Substitutions in a minibinder against PTS cellobiose transporter subunit IIA

Our target is PTS cellobiose transporter subunit IIA, from Vibrionaceae.

Here is its sequence: MDHAQYEEYVMTLIVQAGQCRSMLMTAIREAKQGNFDAADTLVAQAKEALKDAHHIQTQLIEYDEGEGKLPVHIVMVHAQDHLMNAVLLMDLAGEIIDLRRVTQQ

And here is the starting minibinder: SSEERLAAVKRRLREVAREAVRILQELRDQGDPDLAFITAVLATDAMVEAVLRSARNLEEVAEALRGYREIVEELFRLYRERKAQ

This is the structural model for those sequences.
């Protein structure tokens, strides 16, 4: 993996994790309004974005081999923050949407 | 009309893009390009969420999501150009 590939992976990770976050927040708002089909659609799309982000992270981990081959800089830390926020939000969004579904009839 | 609403979403996203780039450039001049990029992305997150809050259908949502991707890609391009110089 050369420097240009690494930077493109970092950027893609930010984009995919950010899109996952935005889809999940929107899904929660759709569920709040009773639009559960739209909410389910957005959650499915968010899952695909999260899978794409996880795939990139796996490739970075495999390249690093636990040997520190990748530079860890603050922008990469920021990308990782976006990914972890999206992971947590995926779990929470599911719980919030389920709660809305059972209480709003 | 739905075309008028979608055009309004696109206009708001262009405004978000201009503001995000302005934030990047102003903070970059203060000497930390990494912090400038991170701050611009966080501002983009917040501004696009405001667009998403007003969306009335999935087409408008999809447009906002497309805009988000394009804005972050542009911020990253500008960030890389600065680092290369």
């Amino acid at each position: 993996m050369d420097h240009a590939q690494y930077e493109e992976y970092v950027m893609t990770l930010i984009v995919q994790a950010g899109q996952c976050r935005s889809m999940l927040m929107t899904a929660i708002r759709e569920a709040k309004q009773g639009n559960f089909d739209a909410a389910d659609t957005l959650v499915a799309q968010a899952k695909e974005a999260l899978k794409d982000a996880h795939h990139i992270q796996t490739q970075l981990i495999e390249y690093d081999e636990g040997e520190g081959k990748l530079p860890v800089h603050i922008v990469m830390v920021h990308a990782q923050d976006h990914l972890m926020n999206a992971v947590l939000l995926m779990d929470l969004a599911g719980e919030i949407i389920d709660l809305r579904r059972v209480t709003q009839q | 009309s739905s075309e008028e609403r979608l055009a309004a979403v696109k206009r708001r996203l262009r405004e978000v893009a201009r503001e995000a780039v302005r934030i990047l450039q102003e903070l970059r001049d203060q000497g930390d390009p990494d912090l400038a990029f991170i701050t611009a992305v966080l501002a983009t997150d917040a501004m696009v969420e405001a667009v998403l809050r007003s969306a009335r259908n999935l087409e408008e949502v999809a447009e906002a999501l497309r805009g988000y991707r394009e804005i972050v890609e542009e911020l990253f391009r500008l960030y890389r150009e600065r680092k290369a110089q």

Every structure and binding outcome we discuss is computed, not measured.

1. We begin by changing the binder with Val72Ile, and what follows is a large predicted impairment of binding. Val72, in the binder's third helix, rests against target Val15. Isoleucine adds just one carbon, yet the variant cannot be placed reliably on the target. Crowding in this particular setting is possible, but we have no trustworthy new contacts to check.

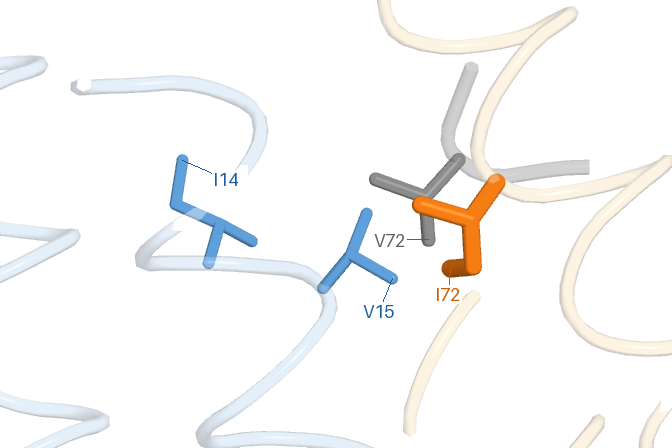
Val72Ile is laid onto the earlier design's pose, with the old side chain in gray, the new in orange, and target Ile14 and Val15 in blue. Each close-up shows one of several predicted models, with close polar atoms joined by dashes; only those that persist from model to model count as bonds in the text.

2. The computed call for Leu65Phe, Val72Met, Phe76Val and Arg80Lys together is a large loss, with no dependable pose. In the starting binder, Leu65 touches target Met23 and makes a backbone hydrogen bond with Gln19, Phe76 covers target Glu7 and Met11, and Arg80 forms a salt bridge with that glutamate. Reshaping so much of helix 3 may spoil its fit, but we cannot single out a substitution.

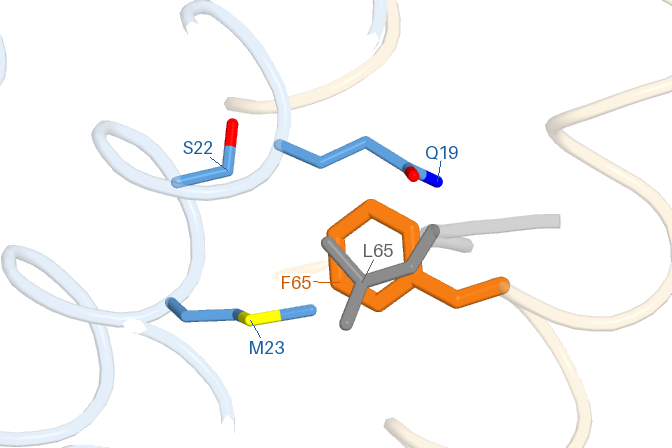
Leu65Phe is overlaid on the earlier pose beside target Gln19, Ser22 and Met23.

3. The variant with Phe37Ile and Val72Ala is expected to bind less avidly than the best design so far, still our starting sequence. Phe37, in binder helix 2, lies against target Ile14 and Val75. Both substitutions shrink side chains that meet hydrophobic target residues, so lost packing is a reasonable guess, though the variant's placement is uncertain.

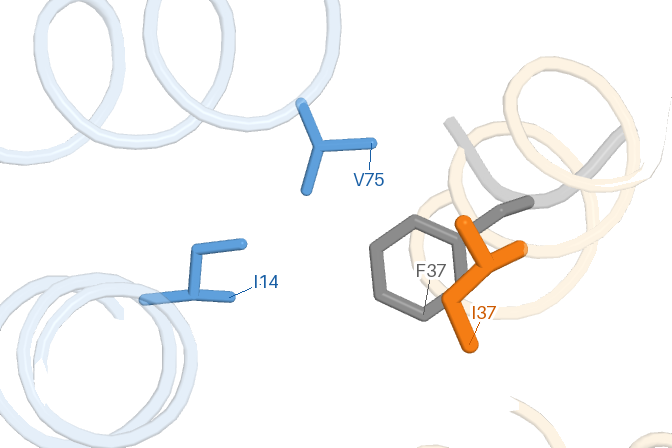
Phe37Ile is shown with target Ile14 and Val75.

4. Now the binder takes Leu42Lys and Leu52Glu, and modelled binding is severely impaired. These helix 2 leucines originally contact target His78 and Ser22, respectively. Charged groups are costly to take out of water unless they find partners, which may matter here. Without a reliable pose, we cannot tell whether either finds one.

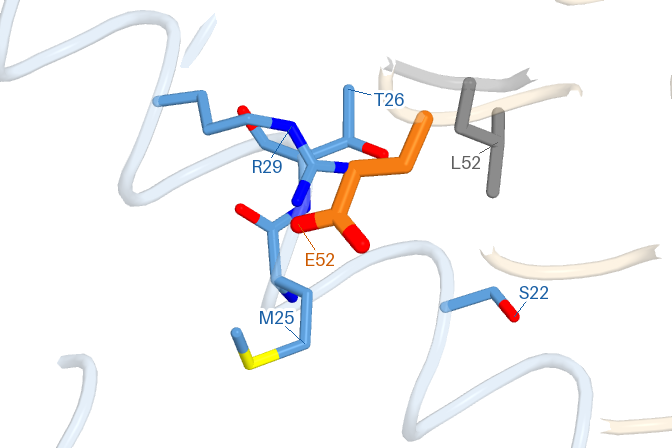
Leu52Glu is superimposed on the earlier pose among target Ser22, Met25, Thr26 and Arg29.

5. For Val61Met with Val72Phe, the prediction is a large loss. The binder's valines sit against target Thr26 and Val15, respectively, and both replacements are bulkier. No convincing complex emerges, so the contacts do not explain the result, and we should not conclude that either position must stay small.

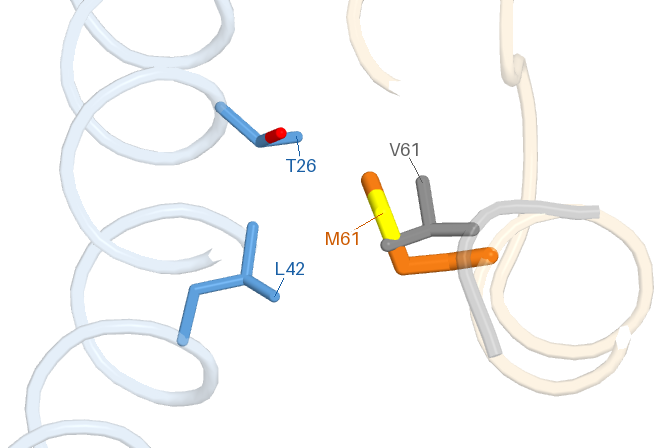
Val61Met is laid onto the earlier pose near target Thr26 and Leu42.

6. The Val61Tyr variant is predicted to bind far less avidly than the best design so far. A compact side chain against target Thr26 becomes a large ring with a hydroxyl group. This time we can assign the loss to one substitution, although the pose is too uncertain to tell us why.

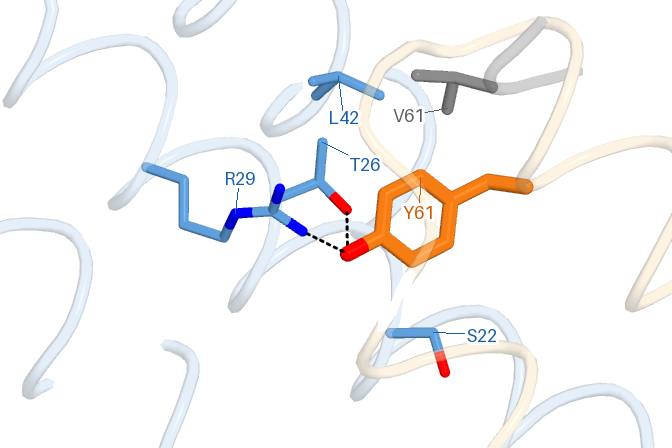
Val61Tyr appears with target Ser22, Thr26, Arg29 and Leu42.

7. This round changes the binder by Leu42Thr and Glu49His, and predicted binding is impaired. Binder Leu42 originally touches target His78, while Glu49 forms salt bridges with target Arg21 and Arg29. Histidine cannot supply the negative charge that suits those arginines. That is a plausible cause, but the substitutions come together and the new contacts are unresolved.

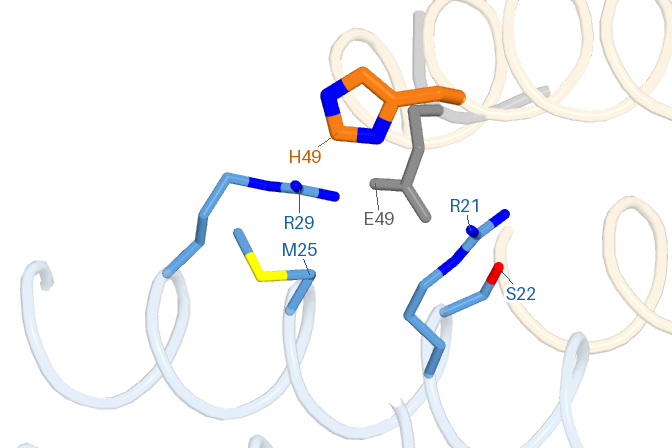
Glu49His is shown with target Arg21, Ser22, Met25 and Arg29.

8. The computed call for Asp34Leu, Leu65Phe, Tyr68Gln and Arg80Glu is a large loss. Binder Asp34 starts against target Ile74 and Val75, Leu65 against Met23, and Tyr68 over Gly18 and Gln19. Arg80Glu reverses the charge facing target Glu7, which could turn attraction into repulsion. With four substitutions and no settled pose, that remains conjecture.

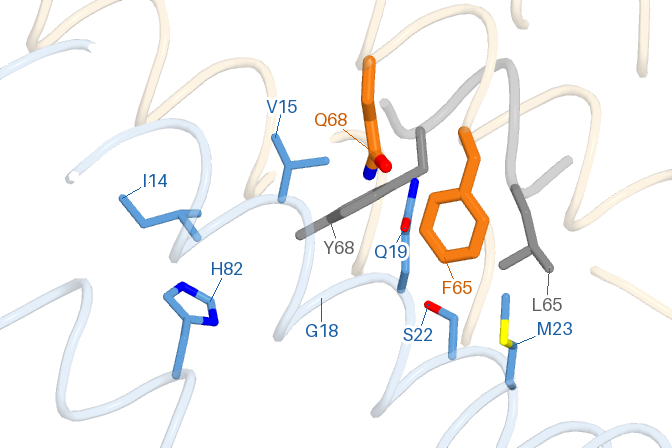
Leu65Phe and Tyr68Gln appear with target residues including Val15, Gly18, Gln19 and Met23.

9. With Ile38Asn and Arg53Trp, the binder is expected to hold on less avidly than the best design so far, and its placement is unclear. Replacing Arg53 removes a positive charge close to target Arg29, which sounds helpful. But binder Ile38 nestles against target Ile74 and His78, and polar asparagine may be a poor substitute. The bulky tryptophan could also be responsible.

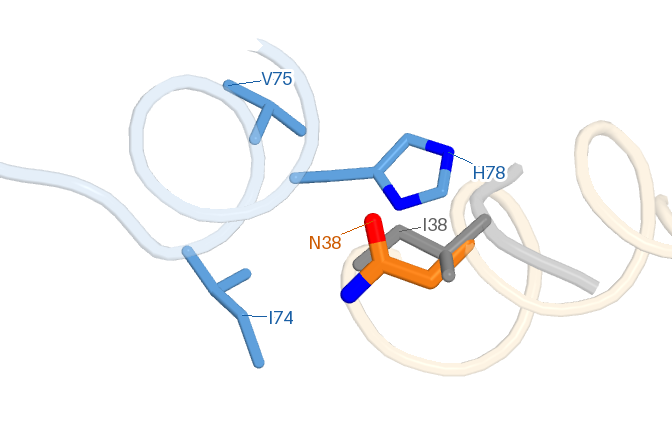
Ile38Asn is shown beside target Ile74, Val75 and His78.

10. Next come Arg69Lys and Val72Ile, and what follows is a large impairment of modelled binding. Both original binder residues touch target Val15, and the variant has no reliable pose. Lysine keeps the positive charge, but it does not rescue the isoleucine we saw in round 1.

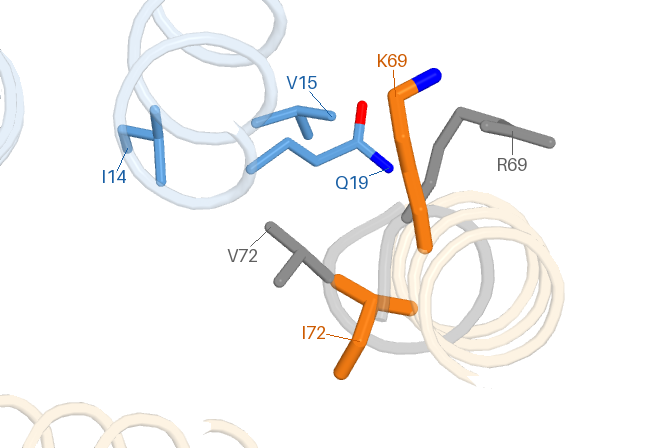
Arg69Lys and Val72Ile are overlaid on the earlier pose with target Ile14, Val15 and Gln19.

11. For Leu58Val with Tyr79Phe, the predicted verdict is a large loss. These sit toward opposite ends of binder helix 3, Leu58 against target Ala38 and Leu42, and Tyr79 against target Val75. Valine shortens the reach and phenylalanine drops a hydroxyl. Either could matter, and the uncertain complex does not let us choose.

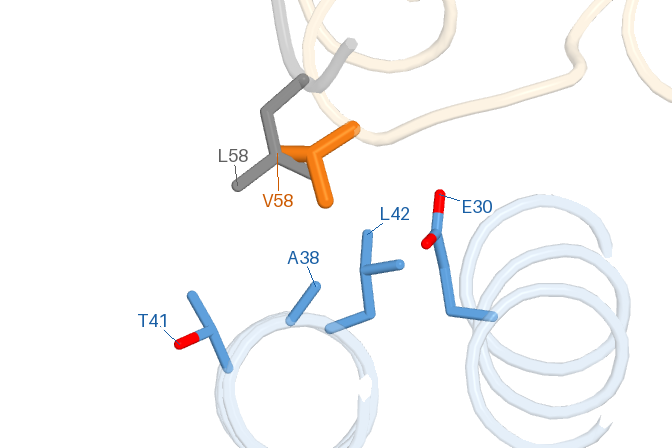
Leu58Val appears with target Glu30, Ala38, Thr41 and Leu42.

12. The variant carrying Asp34Leu and Leu58His is predicted to bind far less avidly than the best design so far. Leucine might seem a natural neighbor for target Ile74 and Val75, whereas histidine brings polarity to the hydrophobic spot at target Ala38 and Leu42. Losing binder Leu58 may be the common thread with the previous round, but again we have no dependable pose.

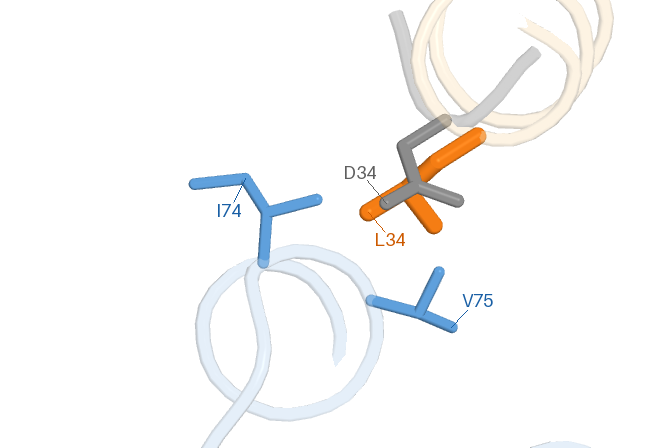
Asp34Leu is shown next to target Ile74 and Val75.

13. The binder is changed by Val41Ser, and what follows is a large predicted enhancement. Val41, in helix 2, only grazes target Ile14, His78 and His82. Serine packs against His78 and hydrogen bonds to it, suggesting that a small polar group suits this spot better than a branched hydrocarbon. Elsewhere, binder Phe76 gains packing against target Val10, and Arg80 against target Glu7. We carry Ser41 forward.

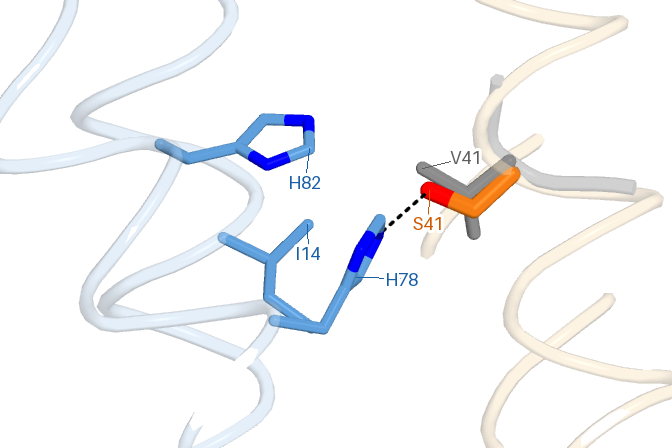
Val41Ser appears with target Ile14, His78 and His82.

14. The computed call for Glu73Ser and Tyr79Phe, relative to the Ser41 design, is a large loss. Binder Glu73 lies against target Met11, whereas serine hardly reaches Met11 or Val15. Phe79 keeps the contact with target Val75, and binder Leu65 gains packing against target Gln19. The contacts point toward the shorter side chain at 73, though Tyr79Phe also features in the loss in round 11. We keep neither substitution.

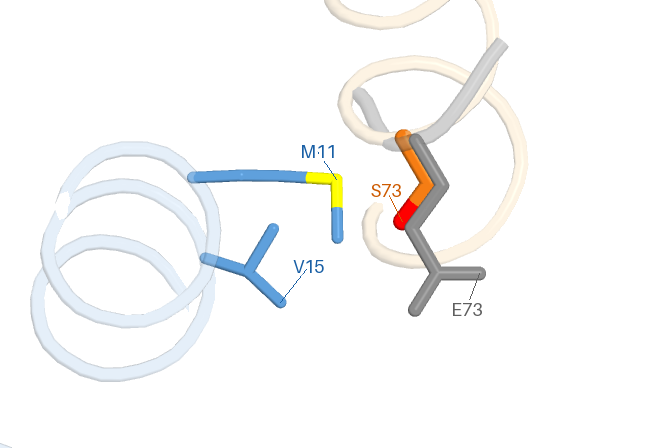
Glu73Ser is shown with target Met11 and Val15.

15. The variant combining Leu42Asp, Val61Tyr, Arg69Lys and Val72Ile is expected to bind more avidly than the best design so far. Tyr61 keeps valine's contact with target Thr26, reaches target Leu42 and Glu30, and hydrogen bonds to that glutamate. Ile72 touches target Ile14 as well as Val15, Lys69 stays on Val15, and binder Leu65 gains packing against target Gln19. Binder Asp42 gives up leucine's packing on target His78 and only brushes His78 and His82. Recall that Val61Tyr and Val72Ile each fare badly alone. Perhaps Ser41 secures the pose enough for larger side chains to pay off, but no variant isolates that explanation. All four substitutions go forward.

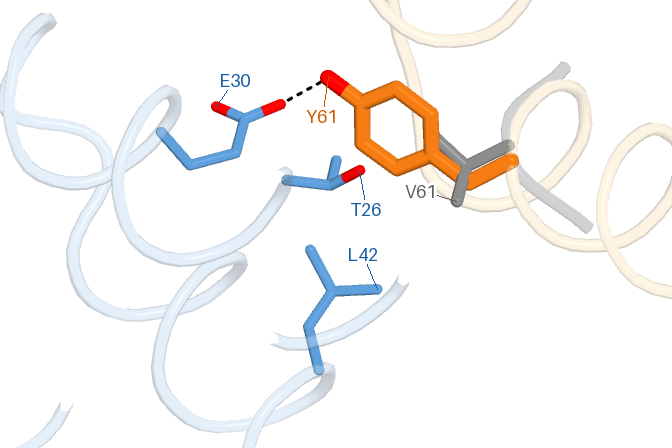
Val61Tyr appears with target Thr26, Glu30 and Leu42.

16. The binder now takes Tyr68Arg and Arg80Gln, and predicted binding is enhanced. Tyr68 lies over target Val15, Gly18 and Gln19. Arginine stays against Gly18 while hydrogen bonding to Gln19 and the backbone of Val15. Gln80, unlike Arg80, scarcely meets target Glu7. Binder Asp45 also loses its hydrogen bond to target His82, and Leu52 and Leu65 lose packing against target Ser22 and Gln19, respectively. The new hydrogen bonds may outweigh these losses, though we cannot separate the substitutions. We keep both.

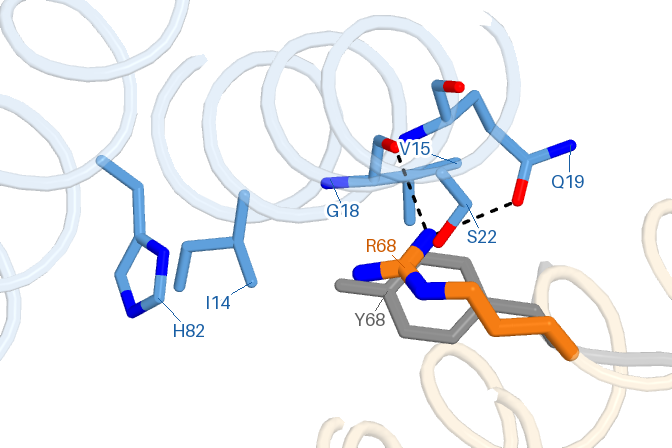
Tyr68Arg is shown with target residues including Val15, Gly18 and Gln19.

The best design overall comes from round 16: SSEERLAAVKRRLREVAREAVRILQELRDQGDPDLAFITASDATDAMVEAVLRSARNLEEYAEALRGRKEIIEELFRLYQERKAQ

It carries Val41Ser, Leu42Asp, Val61Tyr, Tyr68Arg, Arg69Lys, Val72Ile and Arg80Gln. Its interface is modelled with confidence, and its predicted binding is far better than that of the start.

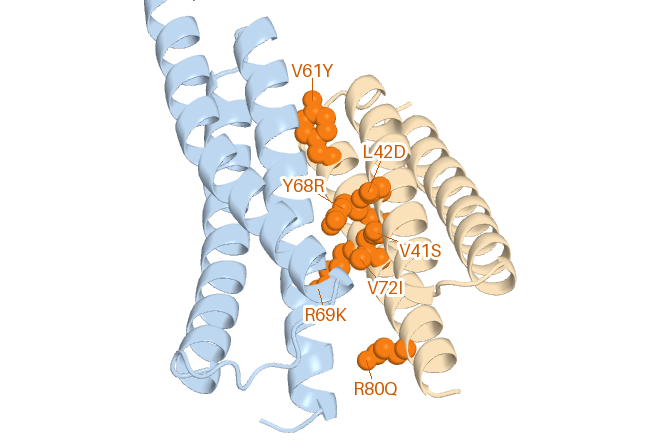
The whole final complex has the target in pale blue and the binder in pale orange, with side chains that differ from the start as orange spheres.

So what does this target want? On binder helix 2, the predictions favor hydrophobic Phe37 and Ile38, alongside Asp34, against the patch formed by target Ile14, Ile74 and Val75. They favor a negative charge at 49, facing target Arg21 and Arg29, and small, polar serine at 41. That serine is the only gain we can assign to one substitution, although its hydrogen bond to target His78 is not among the final model's main contacts.

On helix 3, the favored design sets hydrophobic Leu58 against target Ala38 and Leu42, Leu65 against Met23, Ile72 against Val15, Phe76 against Val10, Met11 and Ile14, and Tyr79 against Val75. Long side chains at binder positions 69 and 73 reach target Val15 and Met11. Tyr61 and Arg68 combine packing with hydrogen bonds, to target Glu30 and Gln19 respectively.

The predictions argue against shrinking binder positions 37, 58, 73 and 76, making 38 polar, or removing the charge at 49, though each warning rests on combined substitutions. They also argue against enlarging 61 or 72 in the starting design. Tyrosine and isoleucine are favored there only in the company of Ser41, Asp42 and Lys69, so judge each side chain together with the design that carries it.